The target is 4a-hydroxytetrahydrobiopterin dehydratase from Flavobacteriales: MQKDWKNENGKLIKLFKFKDFKEAIKFINAVGEISESLNHHPKIINVYNSVEIQLWTHDQNAITDLDYNLAEEIDQLN

The starting antibody Fv, with heavy (H:) and light (L:) chains each numbered sequentially, is: VH: QVQLVQSGAEVKKPGASVKVSCKASGYGATKGYINWVRQAPGQGLEWMGEINPENGDTYYDEKFQGRVTMTRDTSISTAYMELSRLRSDDTAVYYCARRLSPLPRTLLYWGQGTTVTVSS VL: DIQMTQSPSFLSASVGDRVTITCRASQSISDKLAWYQQKPEKAPKRLIYKASSLSSGVPSRFSGSGSGTEFTLTISSLQPEDFATYYCQQAKSLPFTFGQGTKLEIK

Here is the predicted structure of the unmutated complex.
């Protein structure tokens, strides 16, 4: 996964910035597609052109391989 | 955890067909795209095509158009690749590999490979 | 179709060496490039995606660089377990295409 993912309190966190709200929404929808494919879903926080993605495995209260795999697939959405 | 398990080795005569299966396990097993990649002995990787198991849509490399058919059975989370009119140069290991959604386009999960030998 | 050309096709090196493999695309693919490692009789394993991003569980001695048409995979200190064949793959458009491979032997 890219180096700008941060490990904070048992979660992988990355902030994405876009040109405008429309591009942020396109990104969120693409994250949704990938998340459904893995059956693993992030916390998504959007304000205007900013999207924060938080990943952890809730039932284990930890970061697992699913979280790392999802982070890597999200990275490829650019 | 996603795993791809392929059918066993096949020995075929020229002119025959072969059908290789790829069973996906884990939640979301019918989502994403199943790609097929082959590798002749001592040679590199050759992409053949892909299928969306959710709706059955396919895209084949032009080299294989007319000889390859990719299908799936969603009830058992299995994709199939059938190659017809086999020639000796179709001897290869055939891999299935899964990419997640239309984007991104890299191949994260791979099957163990199926050896297909075509000889007279 | 986007053609991918790797060099060298074959490389022999010693444990501890720095090894560099290059991959050239016939047209710009931006950063949409992956590197795979394949050991004998095993399926390929993704090492790097998006030209420079390390896949989970891949040792930090592996690194990738480049964009557009020129890309490099580097192993900073070669280990015995790095004996394998390495492939680049363009991930920009269908049909996906691979480089012809680089077989790395450890002396």
């Amino acid at each position: 996964m890219q180096k700008d993912w941060k490990n904070e309190n048992g979660k992988l966190i990355k902030l994405f910035k876009f040109k405008d709200f429309k591009e942020a929404i396109k990104f969120i929808n693409a994250v949704g597609e990938i998340s459904e494919s893995l059956n693993h879903h992030p916390k998504i926080i959007n304000v205007y052109n900013s999207v924060e993605i938080q990943l952890w495995t809730h039932d284990q209260n930890a970061i697992t391989d699913l979280d790392y795999n999802l982070a890597e697939e999200i990275d490829q959405l650019n | 955890q996603v795993q791809l398990v392929q059918s066993g080795a096949e020995v075929k005569k020229p002119g025959a067909s072969v059908k290789v299966s790829c069973k996906a396990s884990g939640y979301g097993a019918t989502k994403g795209y199943i790609n097929w990649v082959r590798q002749a002995p001592g040679q590199g990787l050759e992409w053949m095509g892909e299928i969306n198991p959710e709706n059955g849509d396919t895209y084949y490399d032009e080299k294989f158009q007319g000889r390859v058919t990719m299908t799936r059975d969603t009830s058992i989370s299995t994709a199939y690749m059938e190659l017809s009119r086999l020639r000796s140069d179709d001897t290869a290991v055939y891999y299935c590999a899964r990419r997640l959604s239309p984007l991104p386009r890299t191949l994260l999960y791979w099957g163990q490979g199926t050896t297909v030998t075509v000889s007279s | 179709d986007i053609q991918m050309t790797q060099s060298p096709s074959f490389l022999s090196a010693s444990v501890g060496d720095r090894v560099t493999i290059t991959c050239r695309a016939s047209q710009s693919i931006s950063d949409k490039l992956a590197w795979y490692q394949q050991k004998p009789e095993k399926a390929p394993k993704r090492l790097i995606y998006k030209a420079s991003s390390l896949s989970s569980g891949v040792p930090s001695r592996f690194s990738g660089s480049g964009s557009g048409t020129e890309f490099t995979l580097t192993i900073s200190s070669l280990q015995p377990e790095d004996f394998a064949t390495y492939y680049c793959q363009q991930a920009k458009s269908l049909p996906f295409t691979f480089g012809q491979g680089t077989k790395l032997e450890i002396k």

All structures and binding outcomes described here come from computation, not from experiment.

The first candidate combines H:p.Tyr109Trp with L:p.Ser53Met and is a poorer predicted binder than the start, which remains the baseline. In CDR-H3, H:Tyr109 rests against target Leu38 and hydrogen-bonds to target Asn69, while L:Ser53 in CDR-L2 hydrogen-bonds to target Gln2. Both substitutions remove a hydroxyl and add bulk, but the candidate cannot be placed reliably on the target, and neither can be blamed alone.

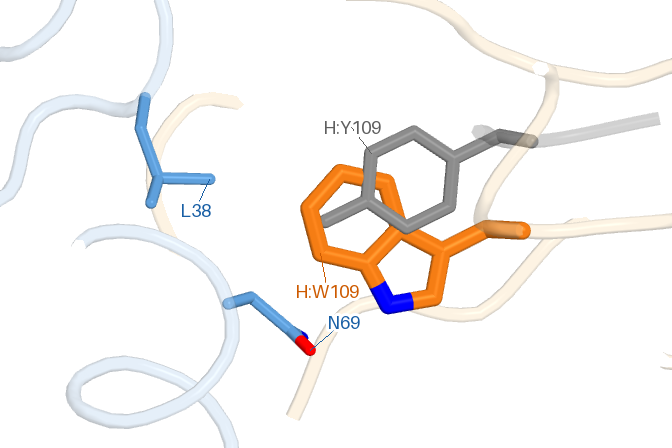
H:p.Tyr109Trp is shown beside target Leu38 and Asn69, with the old side chain gray, the new one orange and target residues blue. Dashes in these pictures mark polar contacts in a single prediction; the text goes by what most predictions agree on, which may be fewer bonds.

The CDR-H1 substitution H:p.Tyr27Asn is expected to help and enters the baseline. The tyrosine lies against target Asn39, whereas the asparagine hydrogen-bonds to that residue's backbone and contacts target Leu38 and Leu66. Nearby, H:Lys31 turns its contact with target Glu36 into a salt bridge, the H:Gly32 backbone bonds to target Ser37, and H:Leu100 reaches target Ile34. The smaller polar side chain may let the loop settle closer.

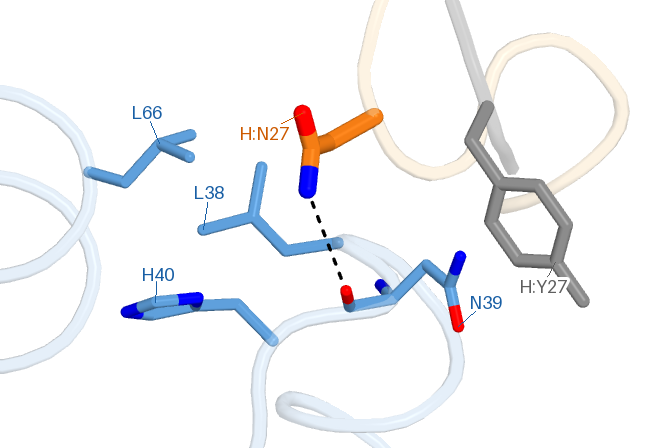
H:p.Tyr27Asn is shown with target Leu38, Asn39, His40 and Leu66.

With H:p.Lys31Ser, also in CDR-H1, the modelled interaction gets much weaker, and the baseline stands. The lysine pairs with target Glu36 and leans on target Ser37. Serine has neither its reach nor its charge, a plausible cause, although no dependable binding geometry emerges to confirm it.

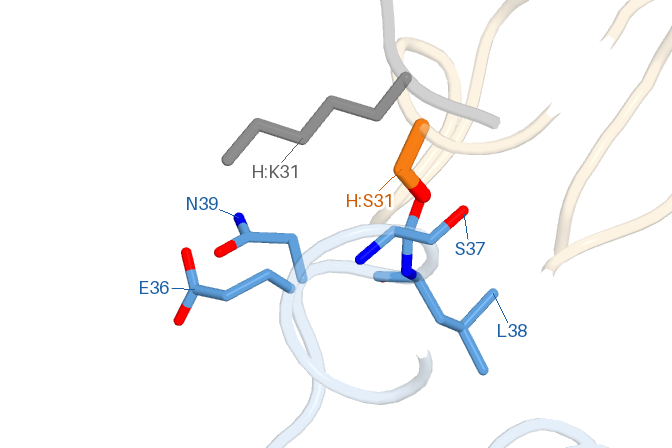
H:p.Lys31Ser is laid onto the baseline pose beside target Glu36, Ser37, Leu38 and Asn39.

Pairing H:p.Leu100Thr with H:p.Tyr109Phe in CDR-H3 gives a far poorer predicted binder, which is set aside. H:Leu100 sits among target Ile34, Ser37, Leu38 and Glu73, and H:Tyr109 contacts target Leu38 and Asn69. Threonine offers less hydrophobic surface, and phenylalanine lacks the hydroxyl for a bond to Asn69. Either loss could matter, and the candidate's placement is uncertain.

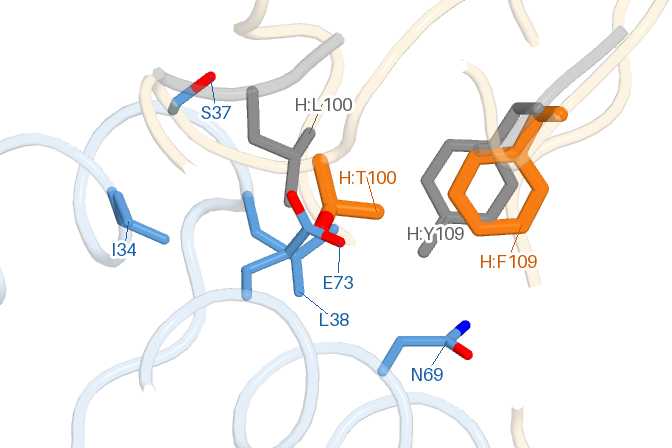
H:p.Leu100Thr and H:p.Tyr109Phe are overlaid on the baseline pose with target Ile34, Ser37, Leu38, Asn69 and Glu73.

H:p.Lys31Tyr is expected to hurt greatly and is not retained. Its new contacts cannot be assigned with confidence. The result suggests that bulk alone cannot replace a flexible, positively charged side chain beside target Glu36 and Ser37.

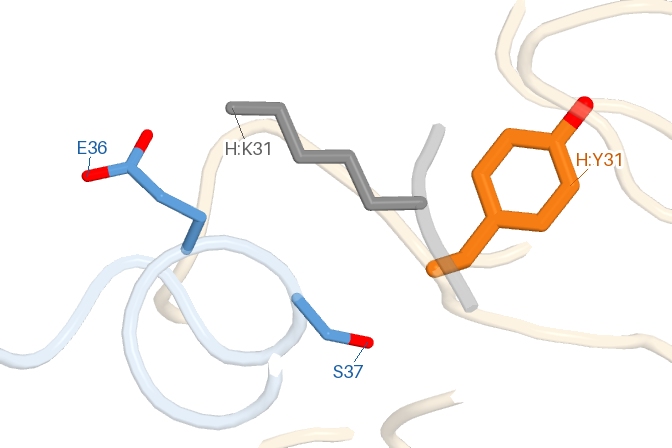
H:p.Lys31Tyr is superimposed on the baseline pose near target Glu36 and Ser37.

H:p.Lys31Asn makes the modelled interaction weaker, though less severely than serine or tyrosine, and lysine stays. A neutral amide can form hydrogen bonds but no salt bridge with target Glu36. Again the geometry is unresolved, leaving the milder penalty unexplained.

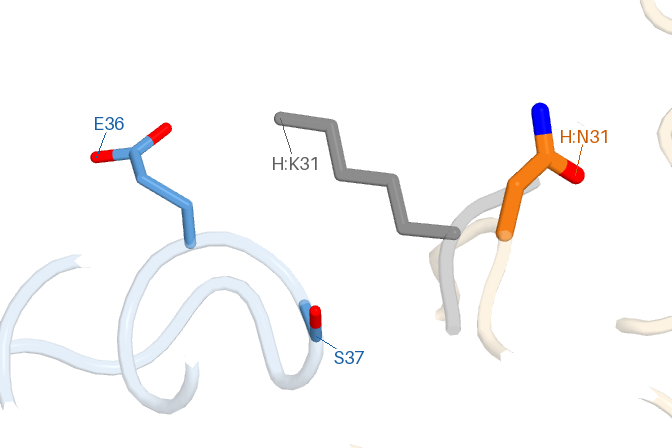
H:p.Lys31Asn is shown near target Glu36 and Ser37.

The candidate carrying H:p.Ala29Ser and H:p.Pro102Lys is a better predicted binder and becomes the baseline. Position H:29, in CDR-H1, has no persistent target contact before or after. In CDR-H3, H:Pro102 touches target Glu33, but the lysine holds no stable contact, so a new salt bridge is not the explanation. Instead, H:Ser101 now meets Glu33 and H:Asn27 bonds to the backbone of target Leu38, while H:Tyr109 loses its packing against target Asn69. The loops may be adjusting, but the credit cannot be divided between the substitutions.

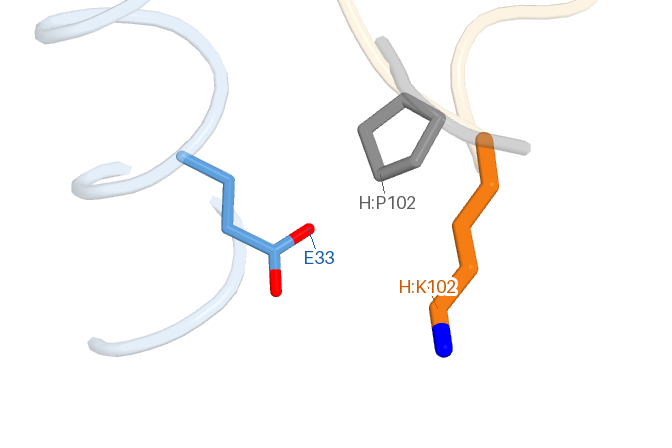
H:p.Pro102Lys is shown with target Glu33.

With L:p.Phe96Leu in CDR-L3, the modelled interaction gets stronger, and the substitution is carried forward. Neither side chain steadily engages the target, and elsewhere H:Leu103 and H:Pro104 lose packing against target Leu77 and Ile34, respectively. These contacts do not explain the gain.

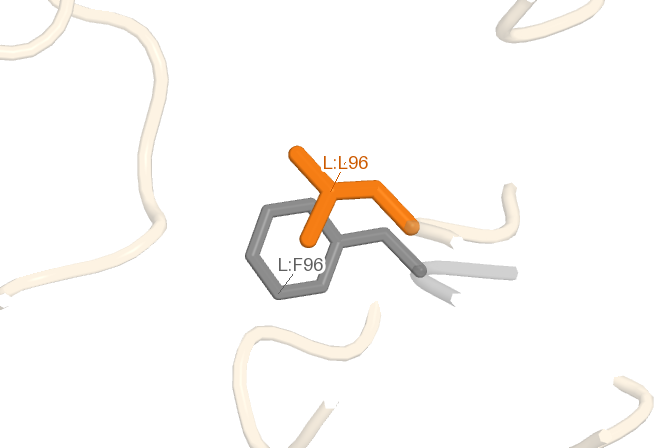
L:p.Phe96Leu is shown with no target residue close enough to draw.

Together, H:p.Leu100Phe and H:p.Leu103Val are expected to hurt severely, and both are dropped. The phenylalanine keeps the backbone hydrogen bond to target Ser37 and the contacts with target Leu38 and Glu73, but packs against Ser37 in place of Ile34. The valine settles on target Leu77, which H:Leu103 only grazes. H:Asn27 loses its packing against target Leu38, while H:Pro104 gains contacts and H:Lys31 recovers the salt bridge to target Glu36, by now absent from the baseline. The ring may fit this site badly, although its effect is not isolated.

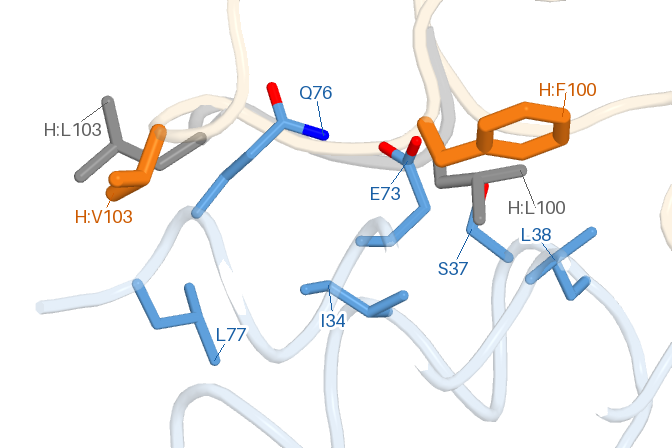
H:p.Leu100Phe and H:p.Leu103Val are shown among target Ile34, Ser37, Leu38, Glu73, Gln76 and Leu77.

In CDR-L1, L:p.Lys32Asn yields a poorer predicted binder, leaving the baseline unchanged. The lysine brushes target Gln76 and Asn78, whereas the shorter asparagine makes no lasting contact. L:Lys50 also exchanges its hydrogen bond to the backbone of target Asp75 for packing against Gln76, which may contribute.

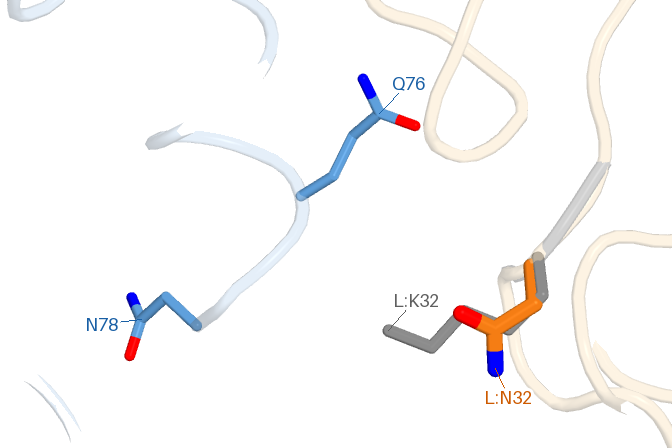
L:p.Lys32Asn is shown beside target Gln76 and Asn78.

When H:p.Gly28Ile accompanies H:p.Thr106Met, the modelled interaction gets far weaker, and neither is kept. H:Gly28 lies just within reach of target Ser37, Leu38 and Asn39, where a branched side chain could crowd CDR-H1. H:Thr106 in CDR-H3 hydrogen-bonds to target Gln76, a role for which methionine is poorly suited. Without a trustworthy pose, both explanations remain conjecture.

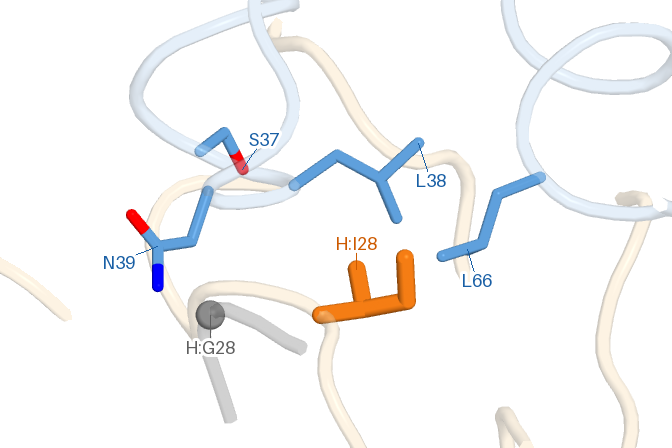
H:p.Gly28Ile is laid onto the baseline pose with target Ser37, Leu38, Asn39 and Leu66.

H:p.Lys31Gly is expected to hurt, so the baseline holds. Here the lysine rests on target Ser37 without a steady salt bridge, and glycine hardly reaches that serine. H:Asn27 also loses its bond to the backbone of target Leu38, and added CDR-H3 packing against target Ile34 and Leu77 does not compensate. Lysine's value therefore seems to extend beyond its charge.

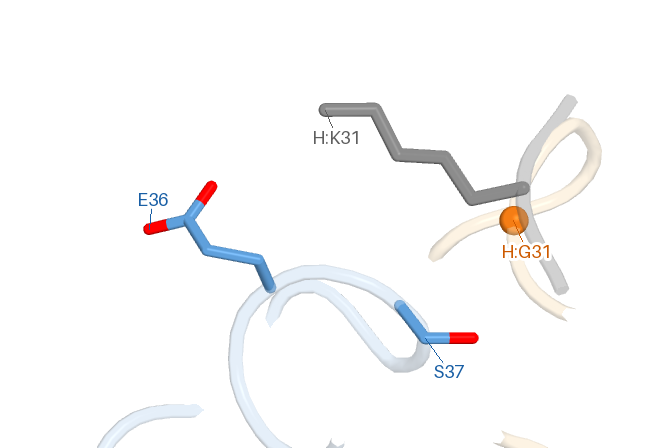
H:p.Lys31Gly is shown with target Glu36 and Ser37.

The candidate with L:p.Ser53Phe is a poorer predicted binder and is discarded. Serine's hydrogen bond to target Gln2 gives way to packing against target Gln2 and Asp75. This polar patch appears to suit a small hydroxyl better than a hydrophobic ring.

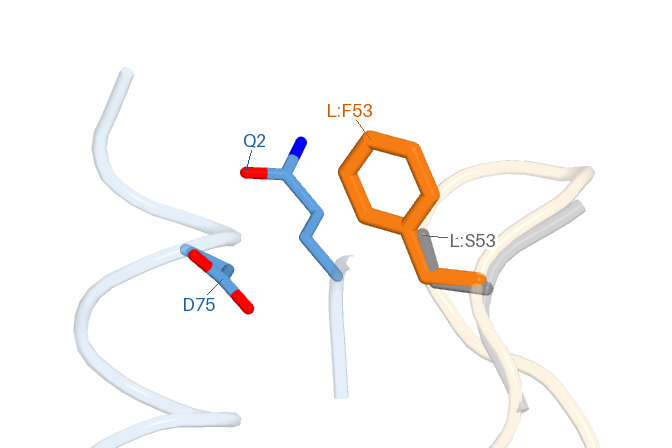
L:p.Ser53Phe is shown beside target Gln2 and Asp75.

After L:p.Lys32Thr, the modelled interaction gets weaker, and lysine is retained. The glancing contacts with target Gln76 and Asn78 disappear, and H:Leu100 loses target Glu73, although H:Lys31 regains its salt bridge. Since asparagine also fares worse here, lysine's length or its charge near an acidic helix may matter.

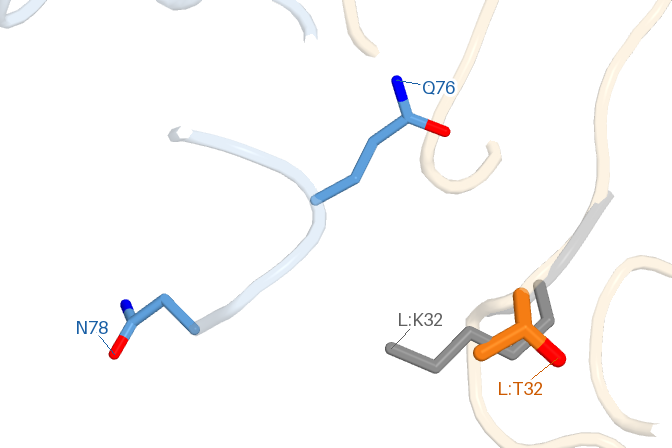
L:p.Lys32Thr is shown with target Gln76 and Asn78.

H:p.Pro104Thr in CDR-H3 is expected to hurt and is not adopted. Proline lies against target Glu73 and Gln76, whereas threonine hydrogen-bonds to Glu73 and contacts target Gln76 and Leu77. Other contacts appear, including a bond from the H:Lys102 backbone to target Glu33, while H:Ser101 loses target Ile34. Proline's restraint on the loop may be worth more than the added bonds.

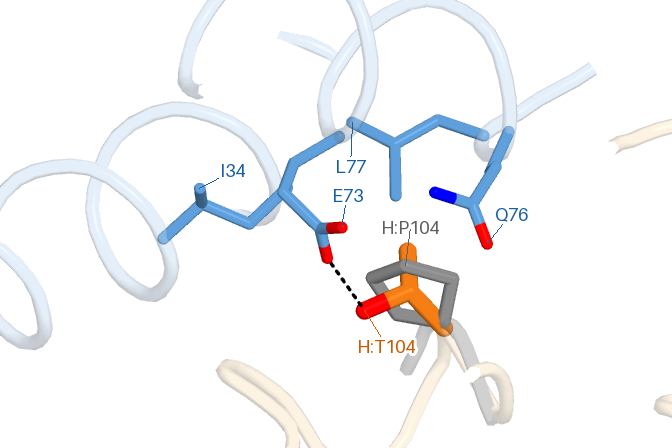
H:p.Pro104Thr is shown among target Ile34, Glu73, Gln76 and Leu77.

The best design overall carries H:p.Tyr27Asn, H:p.Ala29Ser, H:p.Pro102Lys and L:p.Phe96Leu. It is a far better predicted binder than the start, with a confidently modelled interface, and its sequence is: VH: QVQLVQSGAEVKKPGASVKVSCKASGNGSTKGYINWVRQAPGQGLEWMGEINPENGDTYYDEKFQGRVTMTRDTSISTAYMELSRLRSDDTAVYYCARRLSKLPRTLLYWGQGTTVTVSS VL: DIQMTQSPSFLSASVGDRVTITCRASQSISDKLAWYQQKPEKAPKRLIYKASSLSSGVPSRFSGSGSGTEFTLTISSLQPEDFATYYCQQAKSLPLTFGQGTKLEIK

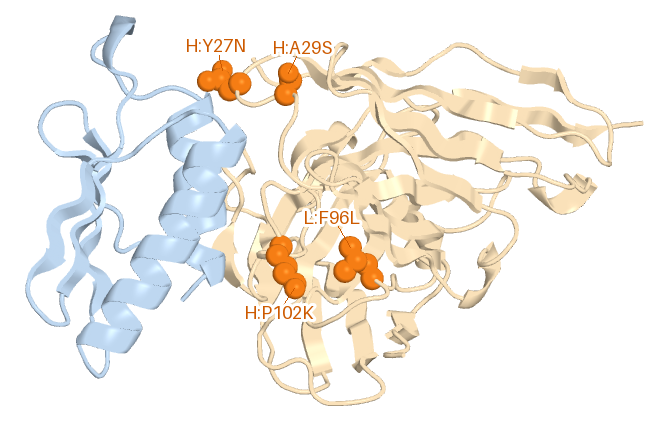
The whole final complex is shown with the target pale blue, the binder pale orange and the side chains that differ from the start as orange spheres.

Against this target, the predictions favor a close, polar CDR-H1 fit along target Ser37 to Asn39, with a compact amide at H:27 bonding to the backbone and lysine at H:31. In CDR-H3, they favor leucine at H:100 against target Ile34 and Leu38, and proline at H:104. The preferred model also keeps hydroxyls at H:106 and H:109 for target Gln76 and Asn69, though these positions, like H:100 and H:28, are varied only in paired substitutions. On the light chain, lysine is favored at L:32, serine at L:53 and leucine at the non-contacting L:96.

Untested residues complete the modelled interface: H:Arg98 bonds to the backbone of target Ser37, H:Leu108 meets target Asn69 and Glu73, L:Arg46 pairs with target Glu72 and Glu73, and L:Tyr49 spans the target's N-terminus and Asp75. The predictions discourage replacing the lysines at H:31 and L:32, exchanging small residues at polar sites for bulky hydrophobic ones, and assuming that extra contacts make a better design.